Substitutions in a minibinder against the transketolase C-terminal subunit

The target was the C-terminal subunit of transketolase (TktA, tktB) from uncultured marine thaumarchaeote KM3_46_G10.

Target sequence: MARSKVPTVYSDSQEFEIGKGITLRDGNDCTIAATGITVKMALDAAEKLQQDGISCRVIDCFTIKPIDKDILEKSARETGGIVTCEEHNIMGGFGSAVAEVVSESYPVPIRRIGAQDKFGESARDNEIPQLLEKHGITSINIEKTVKDIRSKQ

Starting binder sequence: SDEEIEELIRLYFEREDPEEYARLGLEAAKEFLRKVEGEPFETIEEIEARFLEFLLELFSRFASEERAERLARYVADAITYRLFYVYLKRRQ

This is the structural model for those sequences.
Amino acid sequence: MARSKVPTVYSDSQEFEIGKGITLRDGNDCTIAATGITVKMALDAAEKLQQDGISCRVIDCFTIKPIDKDILEKSARETGGIVTCEEHNIMGGFGSAVAEVVSESYPVPIRRIGAQDKFGESARDNEIPQLLEKHGITSINIEKTVKDIRSKQ
Amino acid sequence: SDEEIEELIRLYFEREDPEEYARLGLEAAKEFLRKVEGEPFETIEEIEARFLEFLLELFSRFASEERAERLARYVADAITYRLFYVYLKRRQ
């Protein structure tokens, strides 16, 4: 039996629209908002946290400029706390943009995981795992940060 | 048109603007999913490998192999999980 073809759905999906994030995993205990390669780390952390009875939402925000204000407000309202994770945008980057949106829409505790210093592009090709770990950009630290934010609510 | 796509790629290589990066990644992901419609991917690693091949072929027409590989890796790193999620959601 031939499958129904819906090629226009693929090309017109809101999931690929600039400024639109996507929920990769649902949950109501905390939101992990991630970009780039940290999305994998967020998903790994969420799975581990589920084993401890903590159900985390994971959102992939895709773009920082523009940022998806609606998914952030909805997630803040529904989970009560946000942990952000990013690899390359430490100065005025993803975490700061999330904090600005959330503080003006539905304020909740926010913790930011990311590099404090920028790293060079060429150095990153060979040293990225070590630099990520140095700055605490790891699934283990995401897990700890979620537990910490929840303990203070 | 092909000419419009070529211009977007050239502007990206000239400017390295985050907005152009995101726009190029989005359009590349849309075209990729259209091209592989009906093909099965069971893991994110499978779809990522095919996506990287697609991106390298696309970018190599406009840049050196080294620049094309670097851009392809950055685009794939940024969008592969979203791409696979959309693929799976639309498959079901």

All structures and binding effects here were computed rather than measured, and would need experiments to confirm them.

1. The first trial made A78→S and L83→I in helix 4 of the binder. A78 had only grazed the target's G36 and F62, and L83 had just reached its F16. The variant's predicted bond with the target was stronger than the starting design's, so it became the parent, the design on which further substitutions were made. In a shifted pose, S78 settled against target G36 and I83 against F16. A closer fit at either spot could explain the gain, but neither substitution was tested alone.

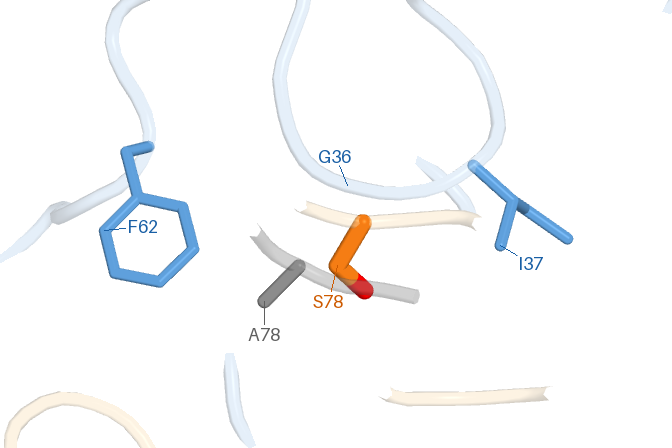
A78→S beside target G36, I37 and F62, with the old side chain in gray, the new one in orange and target residues in blue. These views use one predicted model apiece and draw its polar contacts as dashes; the text follows the consensus of the predictions, so the two can differ.

2. Next came D77→E and R82→K, also in helix 4. D77 had rested on target I37, while R82 had formed a salt bridge with target D60, hydrogen-bonded to the backbone of E15, K20 and D60, and touched F16 and I22. The variant was predicted to lose affinity, and the parent stayed. K82 lost the links to D60 and I22, and E77 kept I37 but came near the target's negatively charged E87. Lysine probably could not replace arginine's spread of hydrogen-bond donors, though repulsion at position 77 may also have contributed.

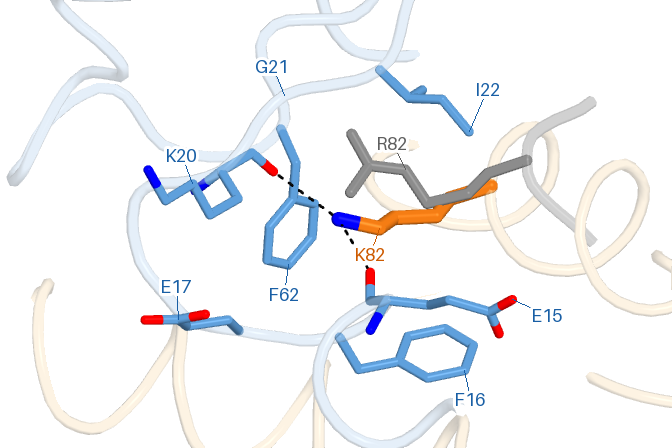
R82→K among target residues including E15, F16, K20 and I22.

3. E16→H, in a binder loop, was paired with R90→N in helix 4. The old residues had only brushed target R124 and S11, respectively. Applied to the parent, the pair disfavored predicted binding and was dropped. Neither new residue held a lasting contact. The binder shifted, gaining contacts around target V6, T8 and V9 while helix 4 lost some with F16 and I22, which may have been a poor trade.

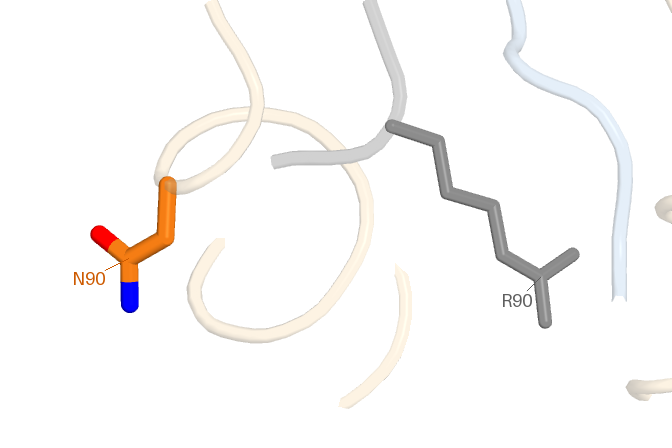
R90→N, with the old binder laid onto the new pose and no target residue close enough to draw.

4. This trial combined A22→V in helix 2 with I79→Y in helix 4. A22 had lightly touched target I18, F62 and T63, and I79 had sat against F16 and F62. Against the target, the variant performed worse than the parent in the prediction and was not kept. The pose moved, V22 met target M91, and Y79 retained only F62. Binder L26 also lost target I18, and binder I83 lost F16. Extra bulk at either position may have disturbed the fit around this hydrophobic patch.

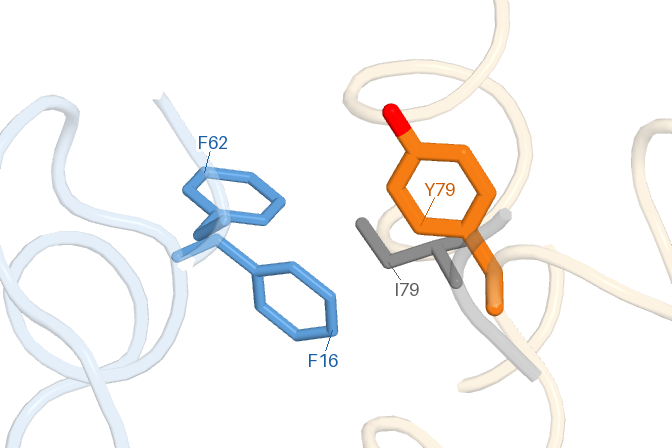
I79→Y next to target F16 and F62.

5. D77→T and R90→K replaced helix 4 residues that had leaned on target I37 and skimmed S11, respectively. The pair was predicted to be a wash, so the parent stood. T77 still touched I37, and K90 found no steady partner. As the pose shifted, binder E19, Y21 and E37 picked up target K65, F62 and T8, respectively. A negative charge at position 77 thus seemed dispensable, although the new contacts could have masked a cost.

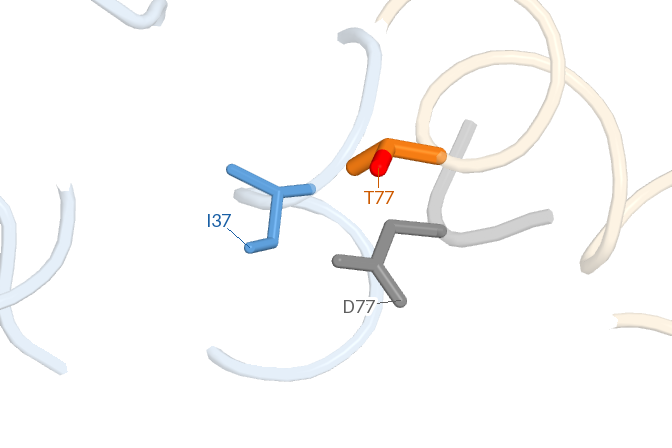
D77→T next to target I37.

6. E6→R reversed a charge in helix 1, at a position with no lasting target contact. Given this substitution, the variant was expected to fall short of the parent in binding, and it was set aside. R6 did not engage the target either, although the pose shifted and binder R82 regained a contact with target F62. The contacts did not explain the loss.

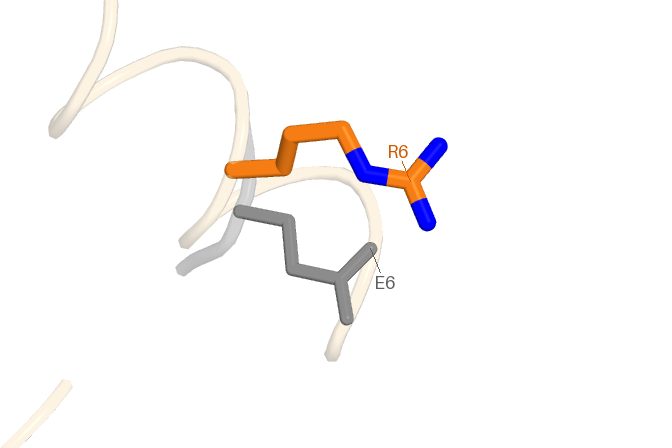
E6→R, with the old binder overlaid on the new pose and no target residue near enough to show.

7. L8→I changed another helix 1 residue that had no steady hold on the target. In this variant, the computed bond with the target was far stronger than in the parent, and it became the new parent. I8 likewise stayed off the interface, and no contacts changed elsewhere. Isoleucine may have suited the binder's own packing better, but the interface offered no explanation.

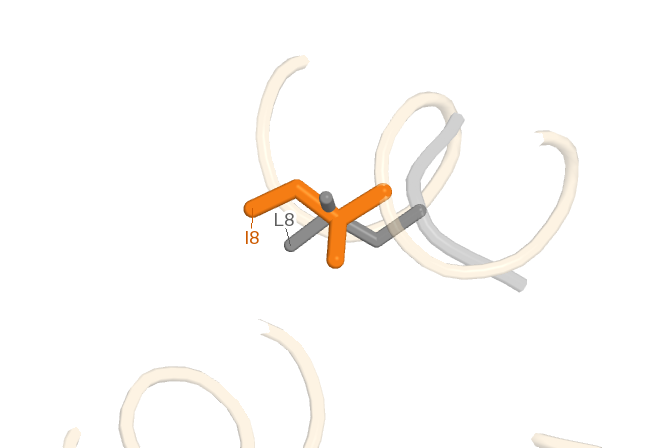
L8→I, with no target residue within drawing distance.

8. R34→E in helix 2 and R70→E in helix 4 each made a positive residue negative. R34 had no regular target partner, whereas R70 had lain against target D125. The variant was predicted to lose a great deal of affinity and was discarded. E34 made no steady contact, E70 put a like charge beside D125, and binder Y21 lost target I90 and M91. Repulsion from D125 was the likeliest cause, although R70→E was not tested separately.

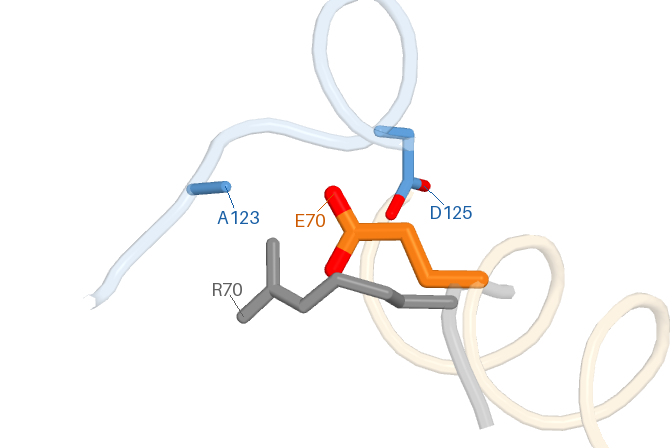
R70→E beside target A123 and D125.

9. L33→W enlarged a helix 2 residue that had nestled against target F16. Applied to the parent, it strongly disfavored modelled binding, so leucine stayed. The variant could not be placed on the target with confidence, leaving no reliable contacts to interpret. Tryptophan may have been too large for the space beside F16.

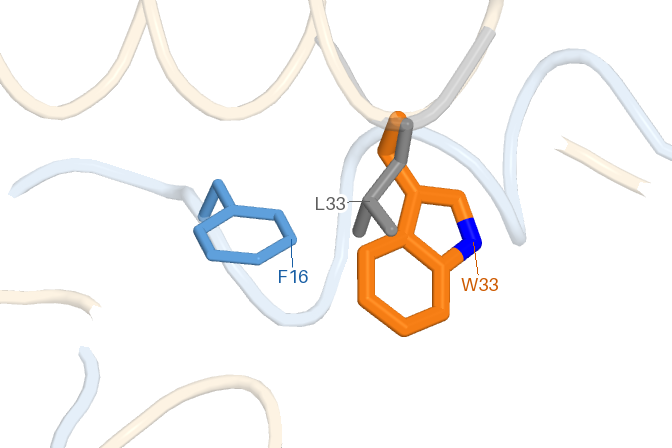
L33→W near target F16, with the variant laid onto the earlier design's pose.

10. K30→R altered a helix 2 residue that had touched target S13 and F16. The variant's predicted performance against the target was on par with the parent, which was retained. R30 stayed against F16 and hydrogen-bonded to its backbone, but no longer touched S13. The new bond may simply have offset the lost contact.

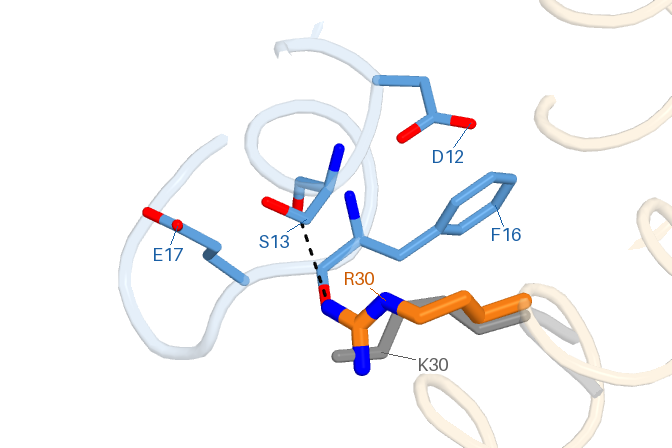
K30→R among target D12, S13, F16 and E17.

11. R34→M came together with Y74→L in helix 4. R34 had no steady contact, while Y74 had lain against target I37, E87, N89 and I90 and hydrogen-bonded to E87. By prediction, the pair was likely a major setback, and it was dropped. Neither M34 nor L74 held on to the target, and contacts gained by binder L26 and R82 did not compensate. Losing the reach of tyrosine's ring and hydroxyl was the more plausible cause.

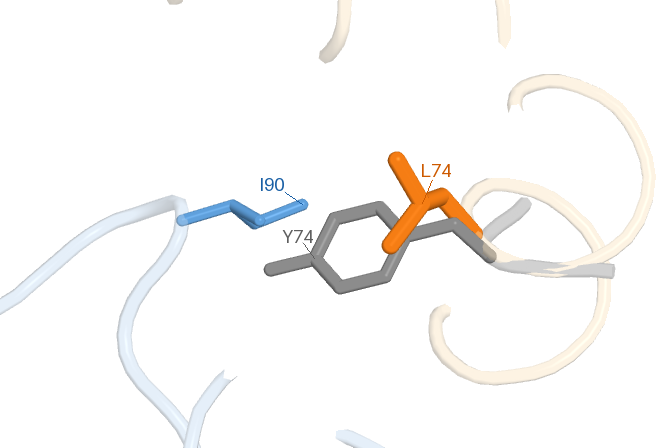
Y74→L near target I90, with the old binder laid onto the new pose.

12. I83→V and Y85→F trimmed two helix 4 side chains. I83 had contacted target F16, and Y85 had covered I22 and L24. Given both substitutions, the variant was expected to fall far short of the parent in binding, and neither was kept. V83 and F85 had the same partners as before. Elsewhere, binder K89 gained a salt bridge with target E15, and binder Y74 lost its packing against E87. These modest changes did not explain so large a drop, or show whether the missing methyl or hydroxyl mattered more.

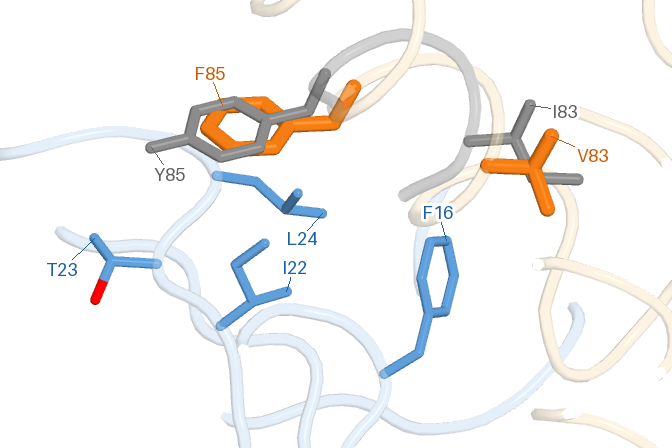
Y85→F and I83→V with target F16, I22, T23 and L24.

13. G25→I and R34→E were both in helix 2. G25 had scarcely reached target F62, and R34 still lacked a steady partner. The variant's modelled bond with the target was stronger than the parent's, and both substitutions were carried forward. I25 now pressed against F62, while E34 made no lasting contact. Binder Y12 and R15 gained hydrogen bonds to target N89, and R15 met I90, although binder Y21 lost M91 and binder I79 lost F16. Filling the gap beside F62 with a hydrophobic side chain plausibly helped, but the credit could not be separated from R34→E.

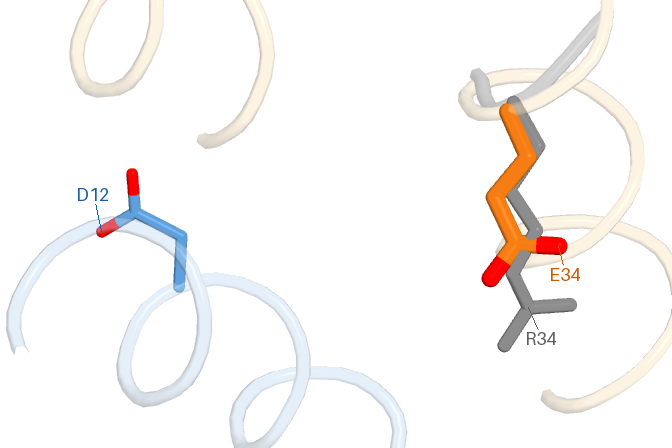
R34→E with target D12.

14. I25→V and A29→G shortened helix 2 residues that had rested on target F62 and F16, respectively. The variant was predicted to lose affinity, and the parent stayed. V25 still reached F62, but G29 only grazed F16, and the hydrogen bonds from binder Y12 and R15 to target N89 disappeared. Looser packing on the aromatic rings, or glycine's tendency to destabilize a helix, could account for the result.

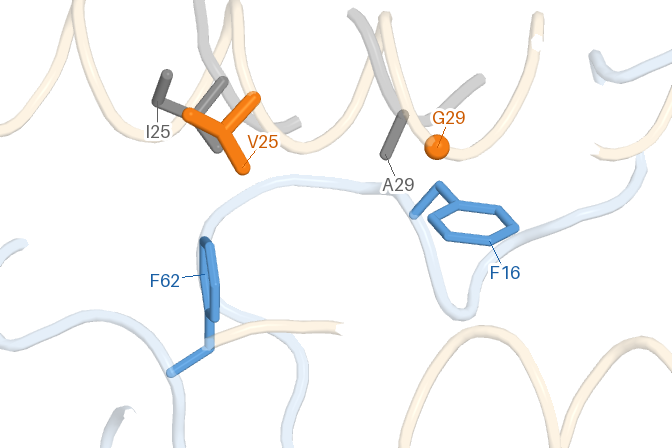
I25→V and A29→G beside target F16 and F62.

15. Y74→E replaced the tyrosine that had hydrogen-bonded to target E87 and also touched I37, N89 and I90. Applied to the parent, it heavily disfavored predicted binding and was rejected. E74 lost those contacts and placed its negative charge near E87. Binder Y12 and R15 again lost their bonds to N89, and binder E19 came away from target K65. Together with the leucine variant, this suggested that losing the tyrosine was costly in itself, with repulsion a possible added penalty.

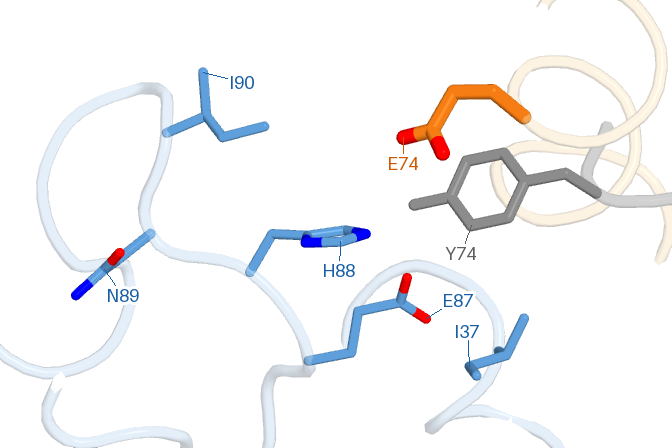
Y74→E among target I37, E87, H88, N89 and I90.

16. K30→R returned, this time with T80→I in helix 4. In this parent, K30 had touched only target F16, and T80 had no steady contact. Against the target, the variant was computed to perform better than the parent, and both substitutions were kept. R30 lay against S13 and F16 and hydrogen-bonded to the backbone of each, while I80 stayed off the interface. Since K30→R alone had been neutral in an earlier parent, the gain could have come from the added S13 bond, from an effect of I80 within the binder, or from both.

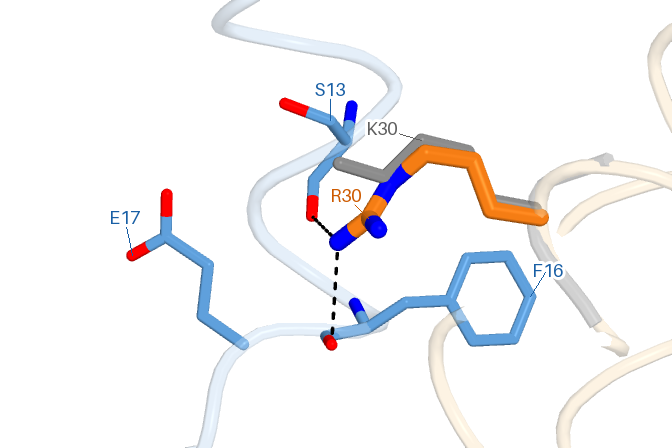
K30→R with target S13, F16 and E17.

The variant from trial 16 was the best overall, carrying L8→I, G25→I, K30→R, R34→E, A78→S, T80→I and L83→I. It was predicted to bind far better than the starting design, with a confidently modelled interface.

Final binder sequence: SDEEIEEIIRLYFEREDPEEYARLILEAAREFLEKVEGEPFETIEEIEARFLEFLLELFSRFASEERAERLARYVADSIIYRIFYVYLKRRQ

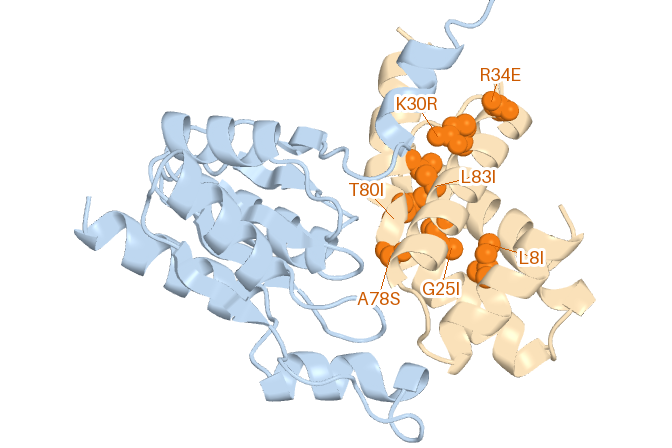
The whole final complex, with the target in pale blue, the binder in pale orange and side chains that differ from the start as orange spheres.

The predictions favored a binder that covered target F16 and F62 with closely fitting aliphatic side chains: A22, I25, L26, A29 and L33 from helix 2, and I79, I83 and V86 from helix 4. Around that patch they favored tyrosine at binder position 74, to reach target I37 and hydrogen-bond to E87, and arginine at 82, to engage target D60 and nearby backbone. In the final model, binder Y81 lay on target V39, K40 and L43, and binder Y85 on I22 and L24. Binder R70 and K89 formed salt bridges with target D125 and E15, while binder R30 bonded to the backbone of S13 and F16, and binder Y12 and R15 to target N89.

The clearest things to avoid, by these predictions, were tryptophan at 33 and glutamate at 74. Paired substitutions also argued, less directly, against leucine at 74, glutamate at 70 or 77 near the target's acidic residues, lysine at 82, extra bulk at 22 and 79, and trimming at 25 and 29 or at 83 and 85. Positions away from the interface mattered too: isoleucine at 8 was strongly favored and arginine at 6 disfavored, for reasons the contacts did not reveal.